# Mutating a minibinder against ribosomal protein uS4

The surface this binder covers is largely helical and rich in lysine and arginine, with leucine, isoleucine and aromatic side chains among the charges. It belongs to small ribosomal subunit protein uS4 from Acidobacterium capsulatum.

Target sequence: MARYTGPVCRLCRREGMKLFLKGTKCFTDKCAIEKRNFAPGQHGRDRKAKIVGYGLQLREKQKAKRIYFTLEGQFREYYEKASRAPGVTGELLIQQLECRLDNIAFRLGFATSRRQARQIVRHGHVEVNGRKVNIPSFQVKVGDEIKIRPNSSKLVVVEMGRDFASGQPAPAWLQVDHANLSGKVVSLPKREDVNLPVNEQLIVELYSK

Starting binder, 71 residues: GEESEGEEGLSPEEKEVRALFREEVRERLIEEGLEPSVQLINLMANYMMIYPEKYLPMTIDEQIEALEAAQ

Backbone model:
């Protein structure tokens, strides 16, 4: 064991991890000893329950990331900001996710999915308060007016989104005008008004360890 | 199989959780533009199983540094 912490491992530190990450075999035999920590018979009831609990927490995080089509780096930033702010961290996390421009565009019926809404935003078809905004992660605020640019109103994807959304009730925190392809944020979304199959408290617990 | 390396002695519930950890590691490696080799995925997921308090909250960069220090 002491020999695996020697200068050879340190000399390979940068190049070895690059080679290991590129599928090289530079570290494989030396790392195999560390993997044997899963020896049979090391499982207690408390340890098993703890691991299952972490699994549930991770599953909820992965679910939320997939719903909002966000990557871990940005998702963690939303958690960190929520954890430092006054209020309920889980609710603040959900508010940040809901206030993304791509999500708002989806909620307003500009597209049939958040993925499609993201593309509409990236291609410059969305205005916020009369200005083009092409950043999907742009944080929309109470009072903002969001609309499809007039020159983009006849895009097939936008027309399909309006048809899909016009038969559904508007979210409680949004004013939706399907005829004019526009909407306004009238309040911050409350957790109870967001129909989201995610227990955000589990996500908060995962990050707070 | 290669994916099952390190599953000896795990209950069915623990194997299910390890699969979740492996999926998370794989997604994170892809997000960072790193090769998601089975060996690296297994290594990182196995450390999450042993020391979940330490490794689950880490970023990819933090995990890589911790693995380098452990060697």
């Amino acid at each position: 064991m002491a020999r695996y912490t020697g200068p050879v491992c340190r000399l390979c530190r940068r190049e070895g991890m690059k080679l290991f990450l590129k599928g090289t075999k530079c570290f494989t035999d030396k790392c195999a000893i560390e993997k044997r920590n899963f020896a049979p018979g090391q499982h207690g009831r408390d340890r098993k329950a703890k691991i299952v609990g972490y699994g549930l927490q991770l599953r909820e995080k992965q679910k939320a990331k997939r719903i909002y089509f966000t990557l871990e780096g940005q998702f963690r930033e939303y958690y960190e900001k929520a954890s430092r702010a006054p209020g309920v961290t889980g609710e603040l996390l959900i508010q940040q996710l809901e206030c993304r421009l791509d999500n708002i565009a989806f909620r307003l019926g500009f597209a049939t999915s958040r993925r499609q809404a993201r593309q509409i935003v990236r291609h410059g078809h969305v205005e916020v308060n009369g200005r083009k905004v092409n950043i999907p992660s742009f944080q929309v605020k109470v009072g903002d007016e969001i609309k499809i640019r007039p020159n983009s109103s006849k895009l097939v994807v936008v027309e399909m989104g309006r048809d899909f959304a016009s038969g559904q009730p508007a979210p409680a925190w949004l004013q939706v005008d399907h005829a004019n392809l526009s909407g306004k944020v009238v309040s911050l979304p409350k957790r109870e008004d967001v129909n989201l199959p995610v227990n955000e408290q589990l996500i908060v617990e995962l990050y707070s360890k | 199989g290669e994916e099952s390396e390190g599953e000896e002695g795990l209950s069915p519930e623990e194997k299910e959780v390890r699969a979740l950890f492996r999926e998370e590691v794989r997604e994170r490696l892809i997000e960072e533009g790193l090769e998601p080799s089975v060996q690296l995925i297994n290594l990182m997921a196995n450390y999450m199983m042993i020391y979940p308090e330490k490794y689950l909250p880490m970023t990819i960069d933090e995990q890589i540094e911790a693995l380098e220090a452990a060697q």

Every structure and binding outcome here is predicted, and none comes from measurement. Each candidate carries mutations made on the best design so far, initially the starting binder.

## Gly9 to Ser, Glu24 to Lys, Tyr47 to Phe

Problem: Is this binder improved by these three mutations?

Solution: It appears not; predicted binding worsens sharply. Glu24, in the binder's first helix, forms salt bridges with target Lys61 and Lys65, hydrogen-bonds to Gln62 and rests against Leu58. Lysine would plausibly be repelled there, although the candidate cannot be reliably placed and the other mutations may contribute. Binder Gly9 and Tyr47 start with little or no contact.

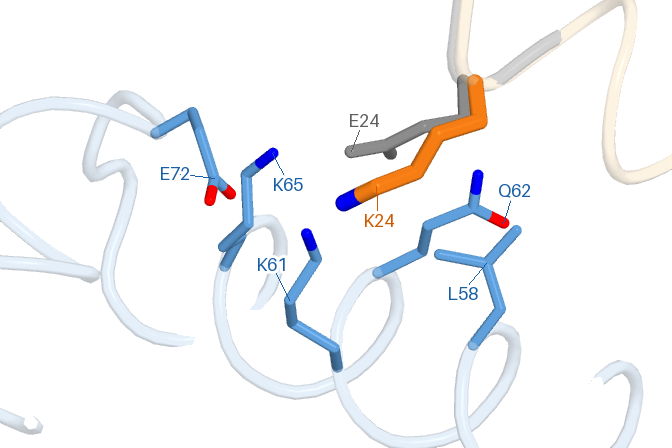
Glu24 to Lys is overlaid on the earlier pose, with the old side chain gray, the new one orange and target residues, including Lys61 and Lys65, blue. Here and below, any dashes link polar atoms that lie close in one sampled model; a bond that most other predictions lack is treated as absent in the text.

## Glu24 to Arg, Leu43 to Val, Met49 to Phe

Problem: If we introduced these mutations, should we expect the binder to improve?

Solution: No, expect a large decline, with no dependable binding arrangement. Arginine again brings positive charge toward the target's lysines. In the binder's second helix, valine shortens the side chain touching target Phe20, and phenylalanine puts a rigid ring where flexible methionine meets target Ile51. Any of these could hurt.

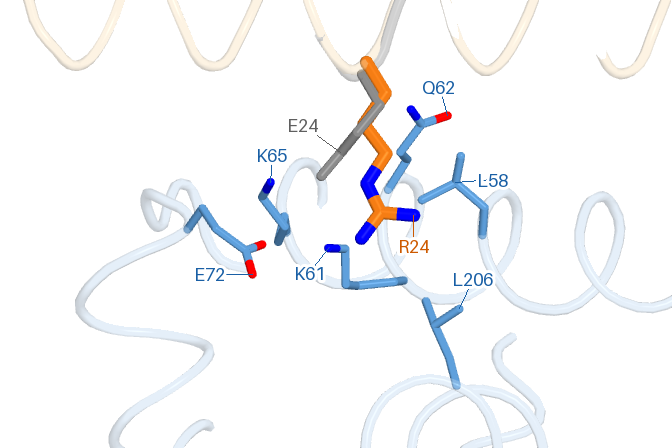
Glu24 to Arg is overlaid on the earlier pose near target Lys61, Gln62 and Lys65.

## Glu24 to Tyr, Glu27 to Trp, Tyr51 to Ser

Problem: True or false: this candidate would outperform the best design so far in binding the target.

Solution: False, it is predicted to underperform badly, and its position is uncertain. Tyrosine cannot replace the salt bridges of binder Glu24. Binder Glu27 has no stable contact to lose and Tyr51 only brushes target Asn37, but their replacements could still disturb the fit.

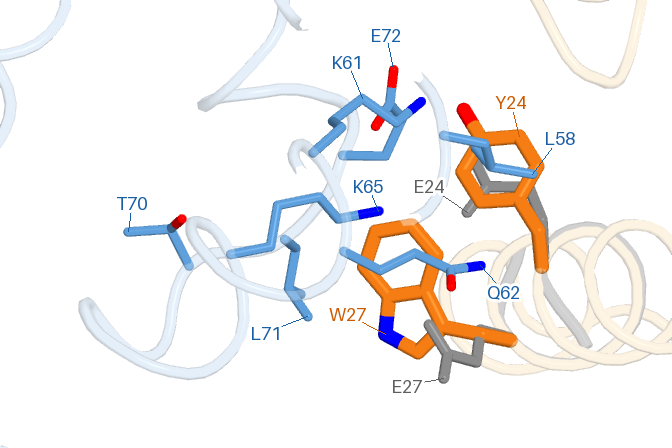
Glu24 to Tyr and Glu27 to Trp are overlaid on the earlier pose near target Lys61, Lys65 and Leu71.

## Val17 to Ala, Glu27 to Lys, Leu56 to Phe

Problem: Is the binder improved by this combination?

Solution: It appears not; modelled binding is far worse, and no convincing complex emerges. Binder Val17 ordinarily sits against target Ile51 and Gly55, and binder Leu56, in the third helix, against target Tyr54 and Leu206. Alanine may leave a gap and phenylalanine may crowd its neighbours, while lysine adds positive charge near a basic surface.

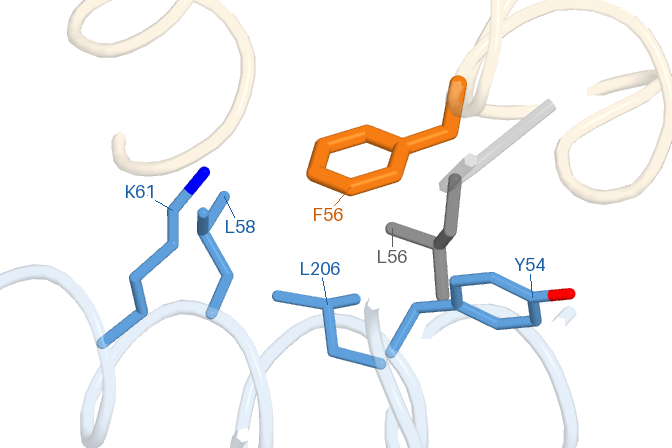
Leu56 to Phe is shown with target Tyr54, Leu58 and Leu206.

## Glu24 to Asp, Glu53 to Tyr, Thr59 to Asp

Problem: Should we expect improvement if we introduced this set?

Solution: No, expect a steep decline, with the binder's placement unresolved. Aspartate keeps the charge at position 24 but may be too short for the same bridges. Tyrosine removes the charge that pairs with target Lys50, and binder Thr59, which touches target Arg76, also changes. These effects cannot be separated.

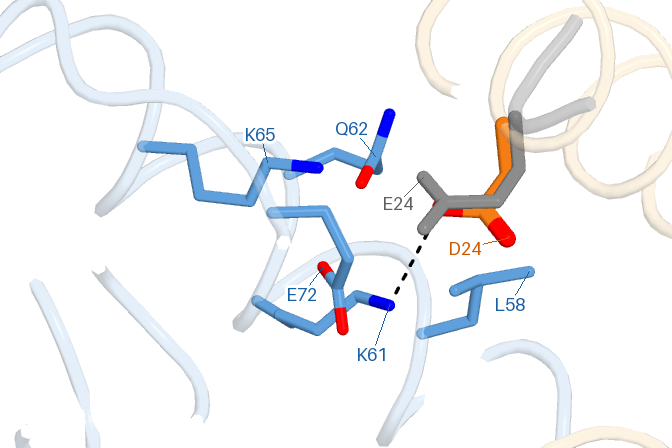
Glu24 to Asp is shown with target Lys61, Gln62 and Lys65.

## Asp61 to Glu

Problem: True or false: the Asp61 to Glu candidate would outperform the best design so far.

Solution: False, the two are predicted to roughly tie. Neither acid at this fourth-helix position holds a target contact, which probably explains the indifference. Binder Ser11 newly touches target Lys48, but the mutation is not kept.

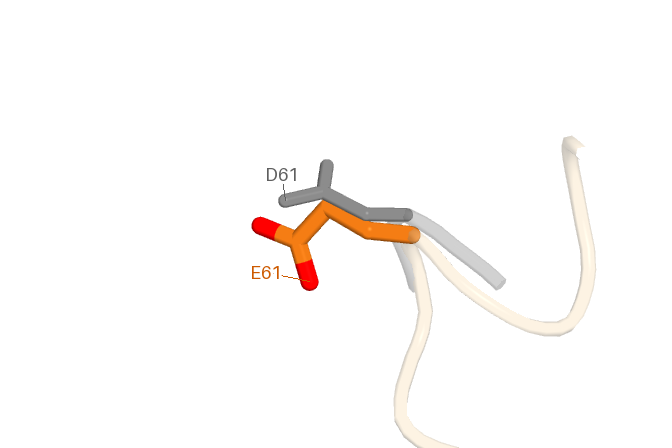
Asp61 to Glu has no target residue near enough to draw.

## Pro52 to Asp

Problem: Is this binder improved by Pro52 to Asp?

Solution: It appears not; predicted binding falls steeply. Pro52, in the third helix, lays its nonpolar ring against target Ile51 and Tyr54, whereas the aspartate candidate finds no reliable fit. A charged group is probably costly to bury there.

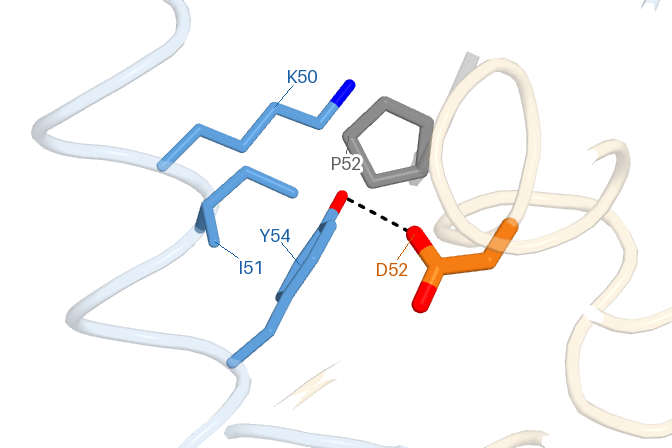
Pro52 to Asp is shown with target Lys50, Ile51 and Tyr54.

## Pro52 to Thr

Problem: If we introduced Pro52 to Thr, should we expect the binder to improve?

Solution: No, expect a large decline. Neutral threonine also leaves the complex uncertain, so charge alone cannot explain both results. Proline's fit against target Ile51 and Tyr54, its backbone rigidity, or both seem to matter.

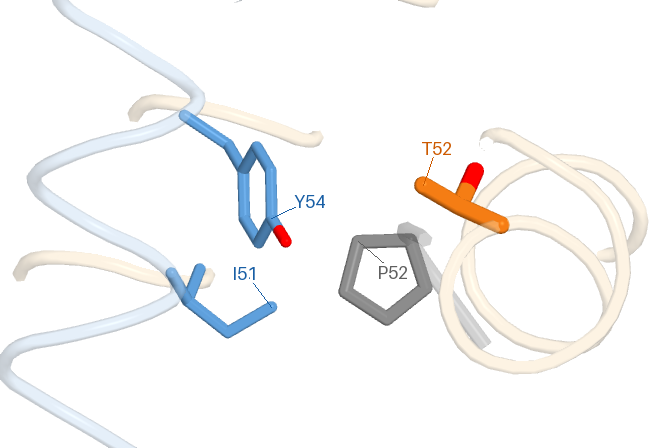
Pro52 to Thr is overlaid on the earlier pose beside target Ile51 and Tyr54.

## Pro57 to Ile

Problem: True or false: the Pro57 to Ile candidate would outperform the best design so far.

Solution: True, it is predicted to bind better, and Ile57 is carried forward. This loop position keeps its backbone hydrogen bond to target Arg76. The binder shifts: its Met58 and Thr59 release that arginine, and its Ile50 gains a backbone hydrogen bond to target Arg47. Isoleucine itself adds no contact, so the benefit may come from letting the loop settle differently.

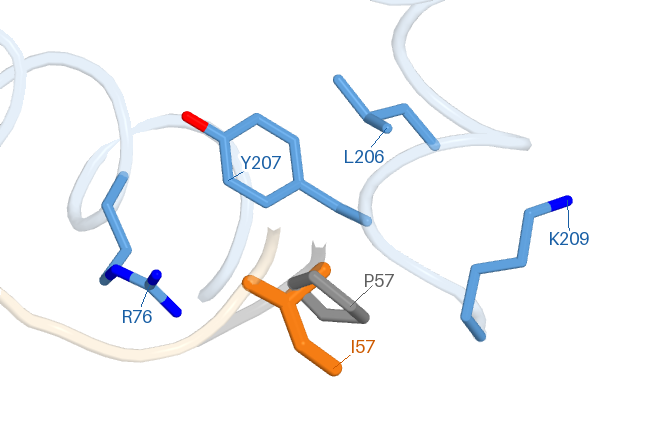
Pro57 to Ile is shown with target Arg76, Leu206 and Tyr207.

## Glu32 to Asp

Problem: Is this binder improved by Glu32 to Asp?

Solution: It appears not; predicted binding hardly changes, and the candidate is set aside. In the current pose, first-helix Glu32 forms a salt bridge with target Arg10 that the shorter aspartate loses. The binder's links from Glu24 to target Lys65 and from Ile50 to target Arg47 also disappear, suggesting that none is essential.

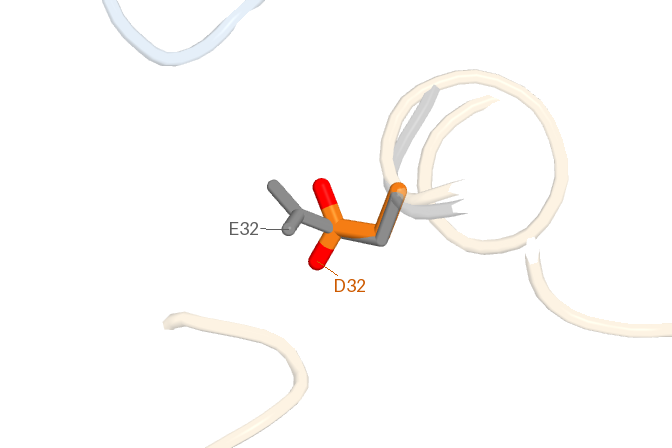
Glu32 to Asp is shown with the old binder overlaid on the new pose and no target residue close enough to draw.

## Glu24 to Met, Leu34 to His, Leu40 to Ile

Problem: If we made these mutations together, should we expect improvement?

Solution: No, expect a severe decline, without a trustworthy pose. Methionine offers length but no charge for the target's lysines. Binder Leu34 currently touches target Arg14 and Met17, and binder Leu40 touches target Met17 and Leu21. Polar histidine and differently branched isoleucine could each upset that packing.

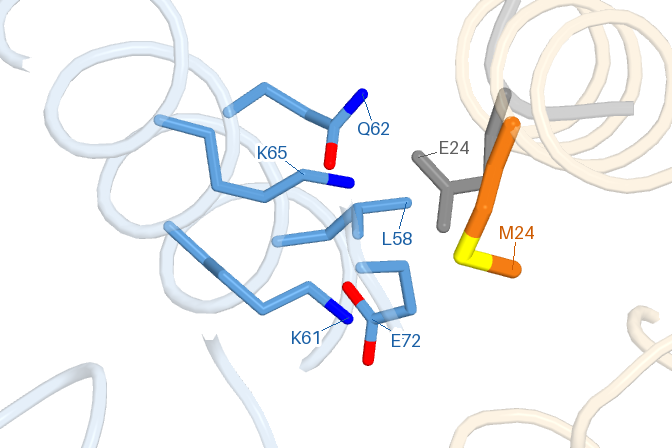
Glu24 to Met is shown with target Leu58, Lys61 and Lys65.

## Glu24 to Tyr, Ile50 to Val, Glu68 to Gln

Problem: True or false: this candidate would bind better than the best design so far.

Solution: False, it is expected to underperform. In a shifted pose, binder Tyr24 lies against target Leu58 and Gln62 but lacks glutamate's salt bridges and hydrogen bond. The smaller Val50 keeps target Phe38 while losing Ile33, Glu34 and Arg47, and binder position 68 gives up only glancing contacts. Lost charge pairing and thinner packing may both contribute.

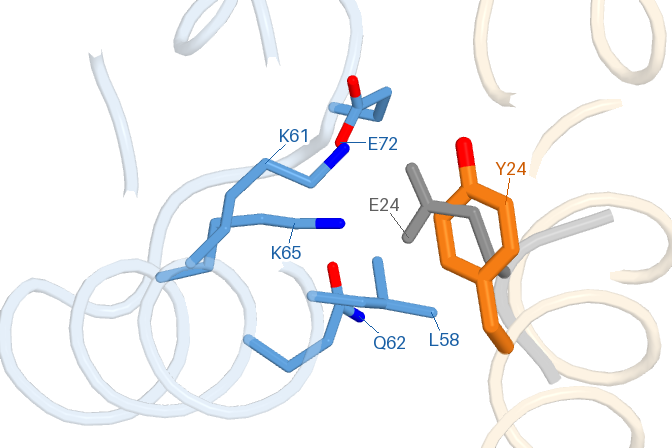
Glu24 to Tyr is shown with target Leu58, Lys61 and Gln62.

## Leu56 to Ser, Ile64 to Gln, Glu68 to Asp

Problem: Is the binder improved by this trio?

Solution: It appears not; computed binding is much worse. The binder moves, and its small, polar Ser56 only grazes target Tyr54, where leucine packs. In the fourth helix, Gln64 trades target Met17 for contact with Lys18, including a hydrogen bond to its backbone, while binder Asp68 holds nothing steadily. Reduced hydrophobic contact is a plausible cause.

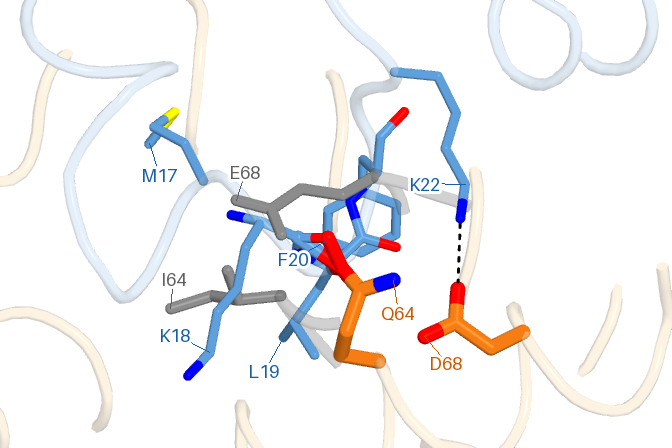
Ile64 to Gln and Glu68 to Asp appear near target Met17 and Lys18, with the old binder overlaid on the new pose.

## Ser11 to Asp, Glu32 to Asp, Ile57 to Leu

Problem: If we introduced these mutations, should we expect the binder to improve?

Solution: Yes, improvement is expected, and all three are carried forward. The pose shifts, and binder Asp11, in a loop, adds a salt bridge to target Lys48, which serine merely touches. Binder Leu57 retains the backbone bond to target Arg76 and gains hydrophobic contact with Leu206 and Tyr207. Glu32 to Asp is neutral alone, so the other two are likelier contributors, though neither is isolated.

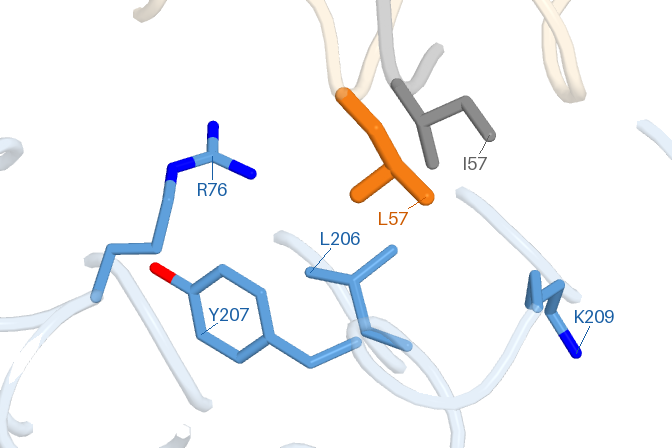
Ile57 to Leu is shown with target Arg76, Leu206 and Tyr207.

## Tyr47 to Leu, Met49 to Gln, Pro52 to Trp

Problem: True or false: this candidate would outperform the best design so far.

Solution: False, it is predicted to fall far behind, with no clear seat on the target. Binder Met49 and Pro52 both cover target Ile51, and the proline also meets target Lys50 and Tyr54. Polar glutamine and bulky tryptophan may spoil this fit, consistent with the earlier proline replacements here. Binder Tyr47 has no lasting contact to lose.

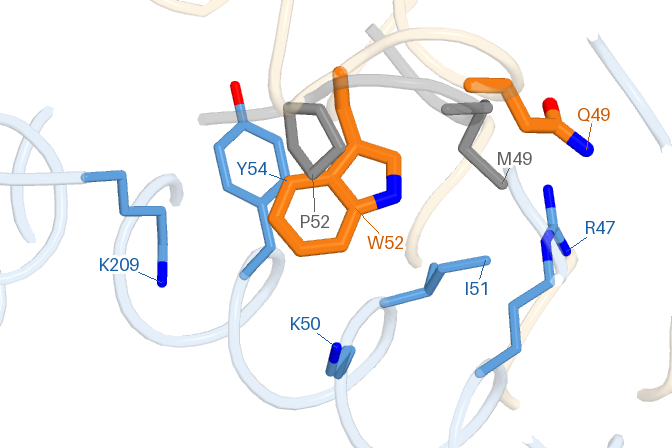
Pro52 to Trp and Met49 to Gln are shown with target Arg47, Ile51 and Tyr54.

## Leu40 to Glu

Problem: Is this binder improved by Leu40 to Glu?

Solution: It appears not; predicted binding worsens greatly. Second-helix Leu40 now rests on target Phe20, whereas glutamate finds no stable partner. The binder shifts, and its Leu43 also leaves target Phe27. This aromatic patch seems to need a nonpolar neighbour, despite the positive charge elsewhere.

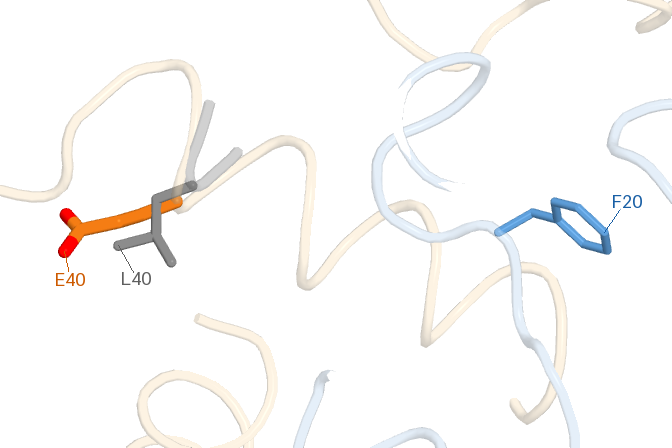
Leu40 to Glu is shown with target Phe20.

## Arg28 to Tyr, Tyr47 to Leu, Ala70 to Asn

Problem: Should we expect improvement if we introduced this combination?

Solution: No, expect a large decline. Binder Arg28, in the first helix, touches target Glu72 but lies near the like charges of Lys61 and Arg76. Tyrosine keeps the contact without that repulsion, and binder positions 47 and 70 have no steady partners before or after. As the pose shifts, target Lys65 switches its salt bridge from binder Glu31 to Glu27. These contacts do not explain the loss.

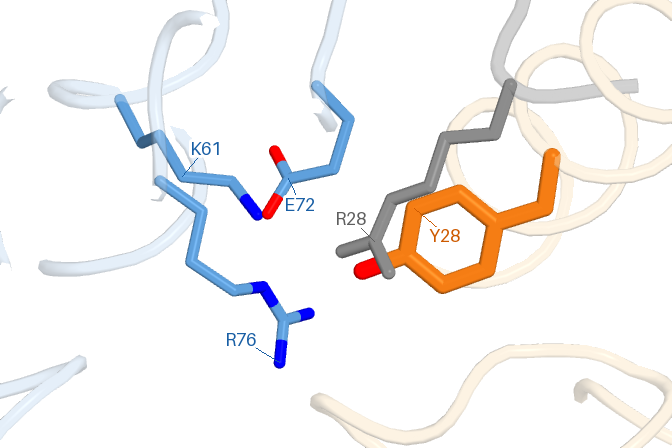
Arg28 to Tyr is shown with target Lys61, Glu72 and Arg76.

## The resulting design

The best design overall differs from the start by Ser11 to Asp, Glu32 to Asp and Pro57 to Leu. It is predicted to bind far better, with a confidently modelled interface.

Final sequence: GEESEGEEGLDPEEKEVRALFREEVRERLIEDGLEPSVQLINLMANYMMIYPEKYLLMTIDEQIEALEAAQ

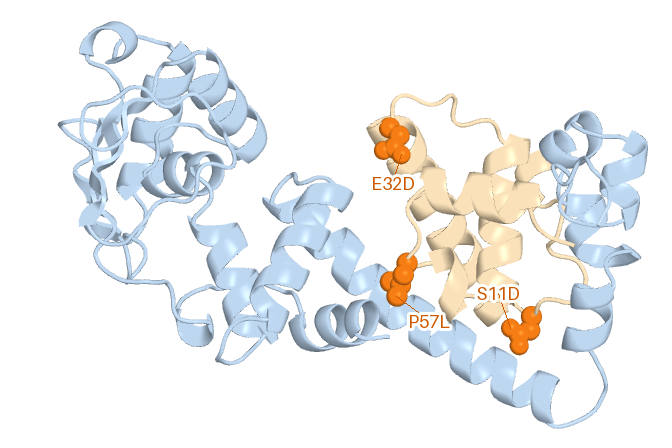
The final complex shows the target in pale blue, the binder in pale orange and the side chains that differ from the start as orange spheres.

## What this target wants

The predictions favor acids facing the target's basic residues: binder Asp11 and Glu13 at target Lys48, Glu53 at target Lys50, Glu24 at target Lys61, Glu31 at target Lys65, and Glu23 and Glu27 at target Arg66. Glu24 looks worth preserving because every candidate replacing it fares worse, although each carries other mutations too.

They also favor nonpolar side chains on the hydrophobic patches: binder Val17, Met49, Pro52 and Leu56 around target Ile51 and Tyr54, binder Leu40 and Leu43 on target Phe20, and binder Leu57 against target Leu206 and Tyr207. Single mutations give the clearest warnings, against swapping binder Pro52 for a polar residue or putting an acid at position 40. The favored binder pairs the target's positive charges while keeping its own charges off these nonpolar surfaces.